Researcher: The target is a Nudix hydrolase domain-containing protein from Pseudomonadota.

Target sequence: MTPWRPPQNIRAKVIGLAWRGDLLLAMEIRDDAGRLKGLRPLGGSIAFGETRDEALIREFREELGCGVTRTGPWSVFENIFRHEGALGHEIVFAADLDLHDAALYGRDAIAFREDDGTPCLARWVRPDALDEGMALFPDGLAAALMARP

Starting minibinder sequence: GLTEEERERLRASIREHLEVMIDFAEIAAEYLAEKRRKGEEEPVKVQTAQVTVMLRDLFEEVVRKAKELQ

Predicted starting complex, target first:
Amino acid sequence: MTPWRPPQNIRAKVIGLAWRGDLLLAMEIRDDAGRLKGLRPLGGSIAFGETRDEALIREFREELGCGVTRTGPWSVFENIFRHEGALGHEIVFAADLDLHDAALYGRDAIAFREDDGTPCLARWVRPDALDEGMALFPDGLAAALMARP
Amino acid sequence: GLTEEERERLRASIREHLEVMIDFAEIAAEYLAEKRRKGEEEPVKVQTAQVTVMLRDLFEEVVRKAKELQ
Repeated sequence: MTPWRPPQNIRAKVIGLAWRGDLLLAMEIRDDAGRLKGLRPLGGSIAFGETRDEALIREFREELGCGVTRTGPWSVFENIFRHEGALGHEIVFAADLDLHDAALYGRDAIAFREDDGTPCLARWVRPDALDEGMALFPDGLAAALMARP
Repeated sequence: GLTEEERERLRASIREHLEVMIDFAEIAAEYLAEKRRKGEEEPVKVQTAQVTVMLRDLFEEVVRKAKELQ
């Protein structure tokens, strides 16, 4: 068994943009050695037969135990990236949302598990003020957020 | 110097981080145990390294916050 690598296909994904003031909820993305590479909003793959809204709702319920309401239009990013040398390719749909569990807005960090049980951490971060060397994924998301009025 | 309000917020933040560490450790322990039961040794080795670094980072943040209270 090798560590996780992006599959060799194009995947369709949703991510939800939850805001606490100027802070965006995002999960830590780390390399095989555990070094922080950057952050990505929560979400996941669109299952066969799901709409984007259905996938968004399902992913947040599975990961955070939380219902959500989408509050804005979908943006689209073509995410072509390398992880541990392997090429990944995703079409990522992103939308603002409200979390129904108000307690999550009071947390500094949230421990959760991905679909395969992988332990993850989410935090509230300023997308325009990330520490040096950290990226916001997918590429283009930070620029799109900064271009908002 | 910190105001008393700032000190109380910092104490609450420390408590929250400790609770996150417990939650994360429980999730990680269940995950690693499941991988061992399935005989998936290489993912267990990599994921153990990742979990260890993540827990260390959380602990270091708690220490940093505690030093600010001093």

Modeller: All structures and binding outcomes here are computed predictions, and none is a measurement.

Researcher: What happens in the first round, with P43A?

Modeller: Predicted affinity increases, and this becomes the template, the design that later mutations build on. The proline, in the binder's second helix, rests against target M1, whereas alanine only grazes M1, T2 and P3. These lighter contacts do not explain the gain.

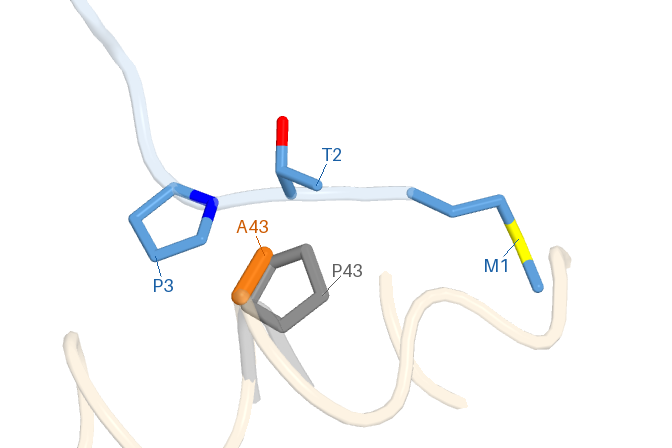
P43A beside target M1, T2 and P3, with the old side chain gray, the new one orange and target residues blue. Throughout, dashed lines are the polar contacts of just the one model drawn; some don't hold up in repeat predictions, and the text doesn't count them.

Researcher: And Q50D, further along that helix?

Modeller: It decreases predicted affinity, so Q50 stays. Glutamine hydrogen-bonds to the backbone of target D31 and lies against D32. The shorter aspartate loses that bond and only brushes the loop, whose acidic residues may also disfavor another negative charge.

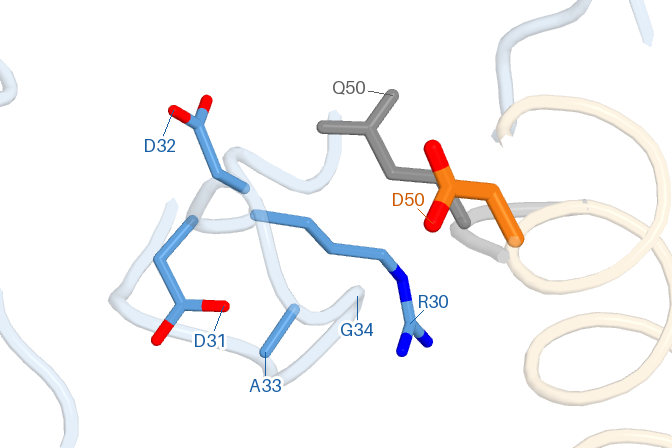
Q50D with target residues R30 through G34.

Researcher: What does V53A do?

Modeller: Predicted affinity holds steady, and the template keeps valine. Both side chains reach from the second helix to target G34, so a methyl group seems sufficient in this setting.

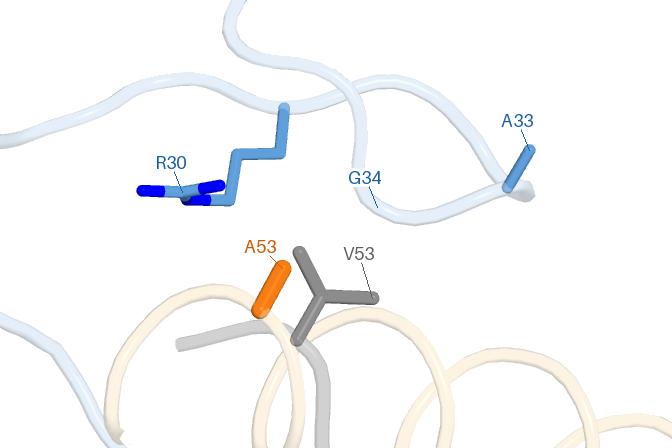
V53A near target R30, A33 and G34.

Researcher: How about lengthening an acid on that helix with D57E?

Modeller: There is little change in predicted affinity. Either acid forms a salt bridge with target R30, whose flexible side chain can probably accommodate both lengths. D57 remains.

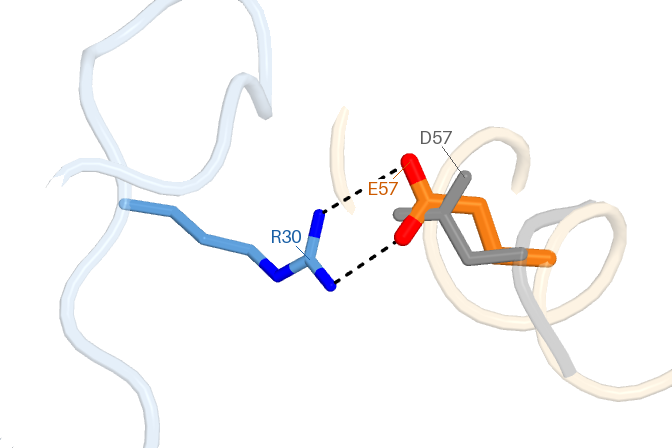
D57E opposite target R30.

Researcher: What about K38M, in the first helix?

Modeller: Predicted affinity is about the same, and the mutation is not kept. Neither lysine nor methionine makes lasting contact with the target.

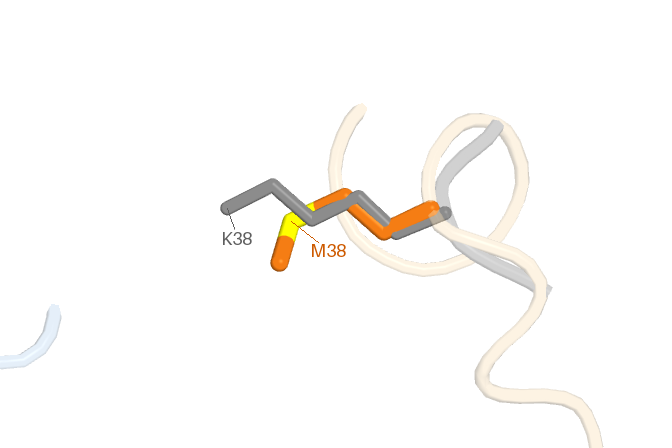
K38M, with no target residue near enough to show.

Researcher: How does Y31T fare on that helix?

Modeller: It leaves predicted affinity level. The tyrosine ring covers target G117, T118 and P119. Threonine gives up T118 but hydrogen-bonds to target R113 and the G117 backbone, while binder E34 gains a salt bridge to R113. Polar contacts may offset the lost ring. Y31 stays.

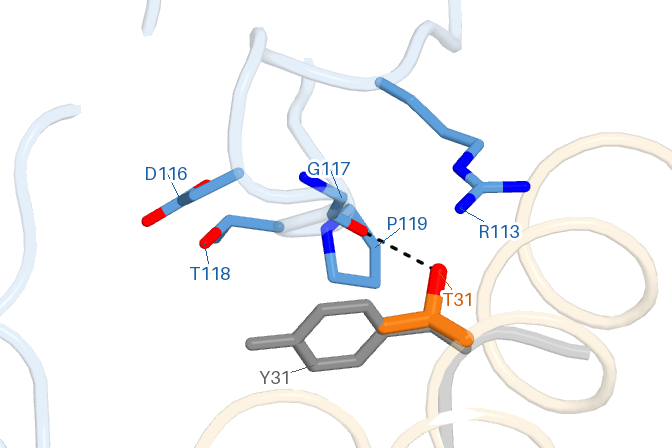
Y31T with target R113 and D116 through P119.

Researcher: Back at binder position 50, what does Q50H give?

Modeller: A decrease in predicted affinity, so glutamine is retained. Histidine bonds to the backbone of target D32 instead of D31, and binder V46 loses its contact with D32. Both replacements lack the D31 bond, suggesting that glutamine's reach and amide suit this loop.

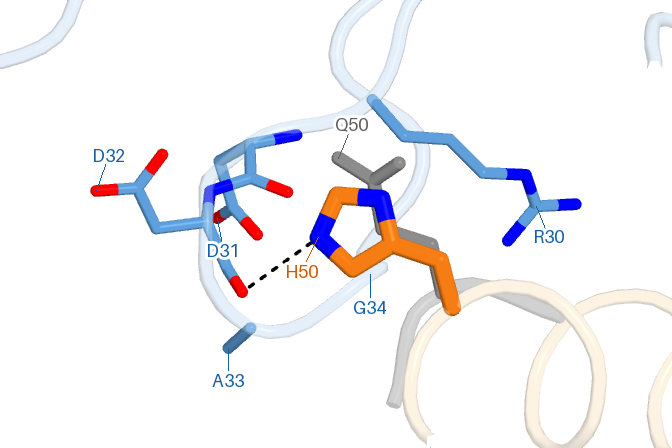
Q50H alongside target R30 through G34.

Researcher: And G39I, in the loop between the binder's helices?

Modeller: Predicted affinity decreases sharply, and glycine stays. It has no stable target contact, yet with isoleucine the binder cannot be placed reliably on the target. Perhaps the turn needs a backbone shape that glycine adopts easily and a branched residue resists.

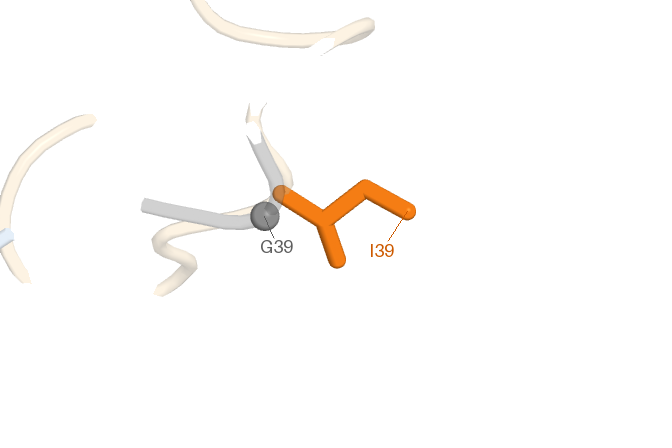
G39I, with no target residue within drawing distance.

Researcher: What comes of E16N, in the first helix?

Modeller: Predicted affinity increases, and the template now carries P43A+E16N. Glutamate forms a salt bridge with target R107 and bonds to the D108 backbone, but sits close to D108's negative charge. Asparagine still touches R107 and bonds to the backbones of both target D108 and A109. Less repulsion and an extra hydrogen bond plausibly outweigh the lost salt bridge.

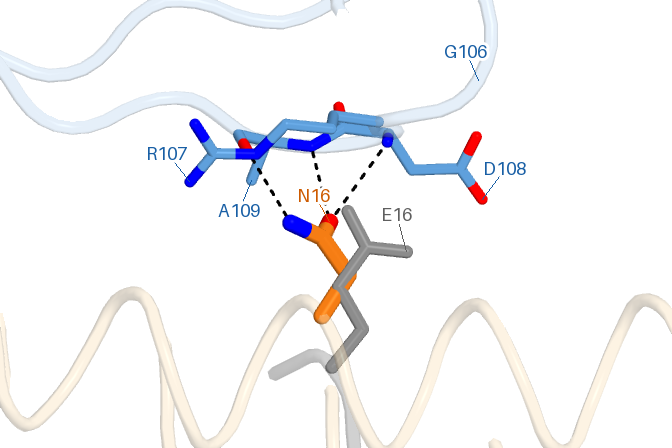
E16N beside target G106, R107, D108 and A109.

Researcher: One helical turn along, what about V20T?

Modeller: Predicted affinity hardly moves, so valine remains. Similar in size, threonine keeps the contacts with target A109 and I110 and adds hydrogen bonds to R107 and the A109 backbone. Binder N16 loses both of its backbone bonds, so gains and losses may cancel.

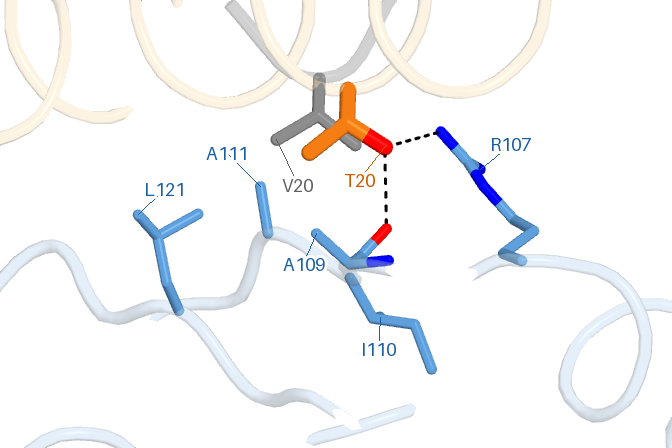
V20T among target R107, A109, I110, A111 and L121.

Researcher: What is the effect of M54L, in the second helix?

Modeller: A large decrease in predicted affinity, and M54 is kept. Both residues lie against target R30 and L121, but binder F24 trades its contact with target L121 for A111. Branched leucine may fit less well than flexible methionine, though the contacts hardly explain so large a drop.

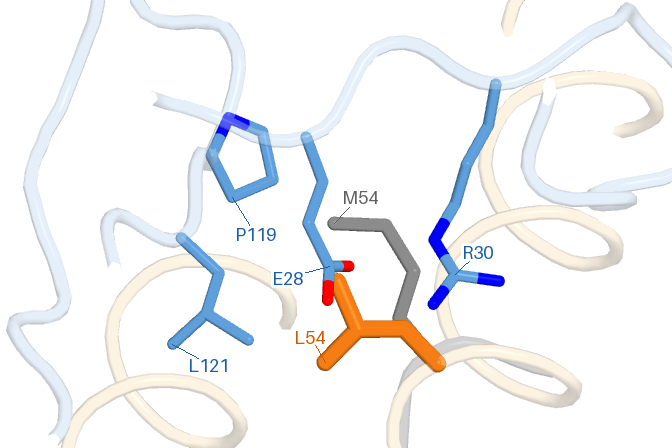
M54L with target E28, R30, P119 and L121.

Researcher: And removing a side chain with N16G?

Modeller: That decreases predicted affinity, so asparagine stays. Glycine loses the contact with target R107 and the bonds to the D108 and A109 backbones. This suggests that the amide contributes something beyond being uncharged.

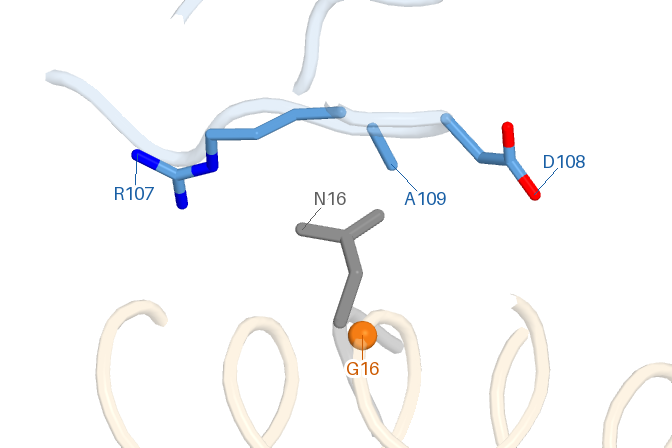
N16G near target R107, D108 and A109.

Researcher: How does the round with L58Y go?

Modeller: Predicted affinity decreases steeply, and the template keeps leucine, which meets target L121 from the second helix. Tyrosine retains that contact, reaches target A109 and hydrogen-bonds to E28 and R123, while binder H17 loses touch with A109. The added bonds do not explain the result, though the larger ring might crowd the site.

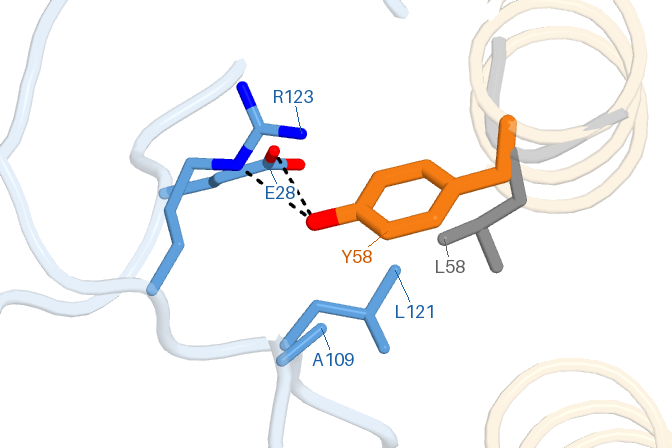
L58Y among target E28, A109, L121 and R123.

Researcher: What about V51I, on the same helix?

Modeller: Predicted affinity is essentially unchanged. Valine just grazes target P119, and isoleucine settles against it, but the closer contact brings no evident benefit. V51 stays.

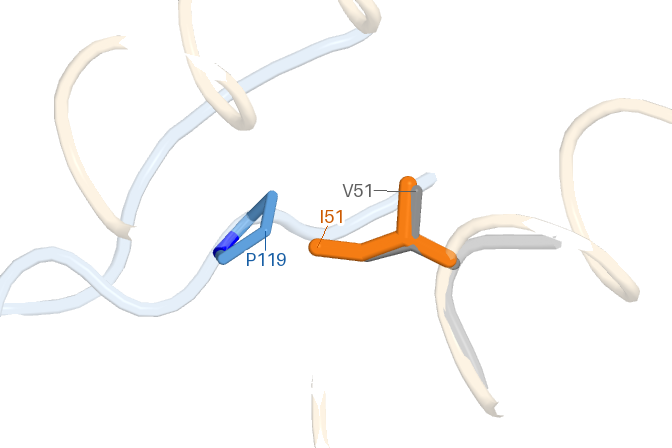
V51I next to target P119.

Researcher: Returning to the first helix, what does V20L do?

Modeller: It greatly decreases predicted affinity and is set aside. Leucine extends beyond target A109 and I110 to A111 and L121, while binder N16 loses its backbone bonds and its contact with target R107. Threonine also costs those bonds but supplies its own. Leucine supplies none, and its bulk may shift the helix.

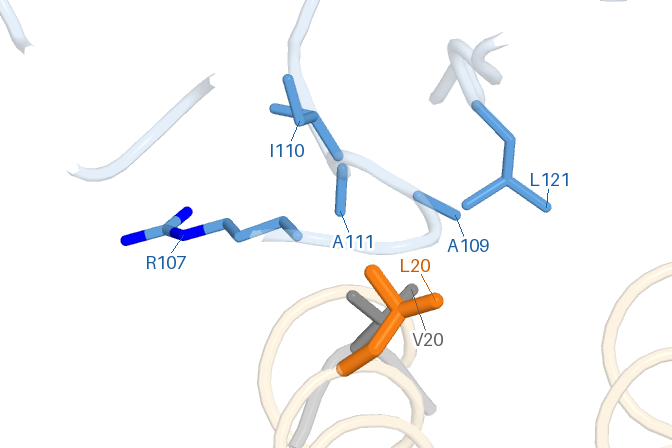
V20L with target R107, A109, I110, A111 and L121.

Researcher: And A49I, in the second helix?

Modeller: No appreciable shift in predicted affinity follows, so alanine remains. It skims target D32 and A33, whereas isoleucine rests more fully on A33. Binder Q50 loses contact with target G34, possibly evening things out.

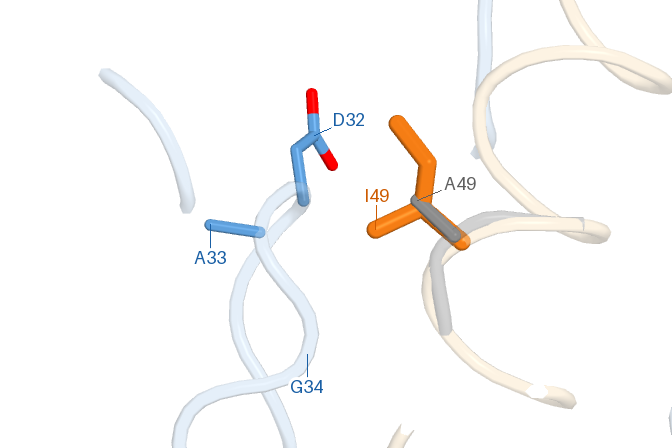
A49I beside target D32, A33 and G34.

Researcher: What happens with I27Y, in the first helix?

Modeller: Predicted affinity increases, and Y27 joins the template. Isoleucine contacts target A111, F112, R113 and P119, and tyrosine keeps all but P119. Its broad ring may lie better along that strand, although the contacts alone do not establish why it helps.

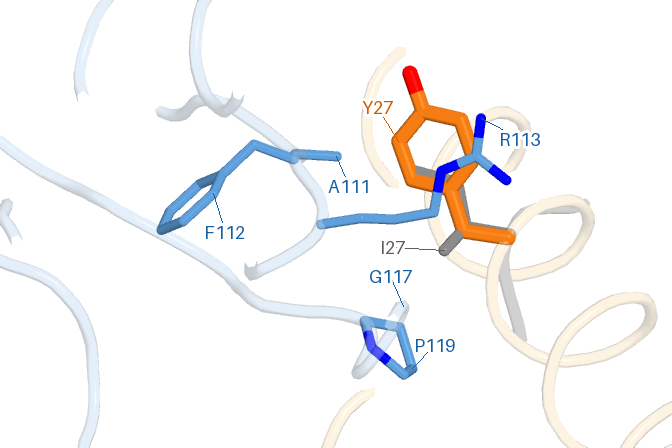
I27Y with target A111, F112, R113, G117 and P119.

Researcher: How does V53A behave on this template?

Modeller: Here predicted affinity decreases, so valine stays. Alanine still touches target G34, but binder F24 loses target L121, and binder Q50 loses target D32. The same mutation is neutral before E16N and I27Y are added, so its effect appears to depend on the surrounding design.

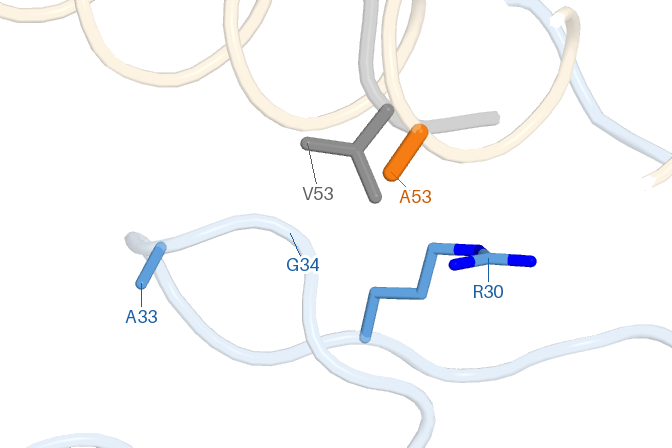
V53A facing target R30, A33 and G34.

Researcher: Which design ranks highest overall?

Modeller: The one with P43A+E16N+I27Y. Its predicted affinity is far above the starting design's, and its interface is modelled with confidence.

Final sequence: GLTEEERERLRASIRNHLEVMIDFAEYAAEYLAEKRRKGEEEAVKVQTAQVTVMLRDLFEEVVRKAKELQ

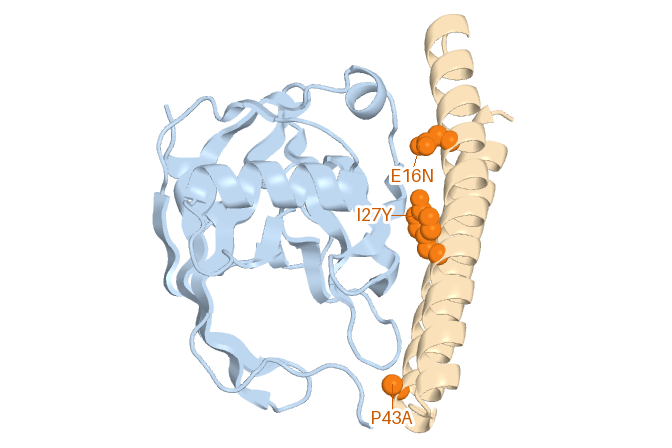
The final complex, with the target pale blue, the binder pale orange and the side chains changed by P43A+E16N+I27Y as orange spheres.

Researcher: What does this target want from a binder?

Modeller: The predictions favor two helices covering the target's strands around A109 to R113 and P119 to L121, with amides bonding to the backbone at nearby acidic loops. On the first helix, that means asparagine at 16 near target D108, a valine-sized residue at 20, and tyrosine at 27 along target A111 to R113. Binder F24 covers target P119 to L121, though no mutation tests it directly.

On the second helix, they favor alanine over proline at 43, glutamine at 50 for the target's D31 backbone, and methionine at 54 and leucine at 58 against target L121. Valine is the safer choice at 53, and either acid at 57 pairs with target R30. The connecting loop does better with glycine at 39.

The predictions argue against acids at binder positions 16 and 50, glycine at 16, histidine at 50, extra bulk at 20 or 58, and leucine at 54. Added contacts alone do not reliably raise predicted affinity, especially when neighboring residues lose theirs.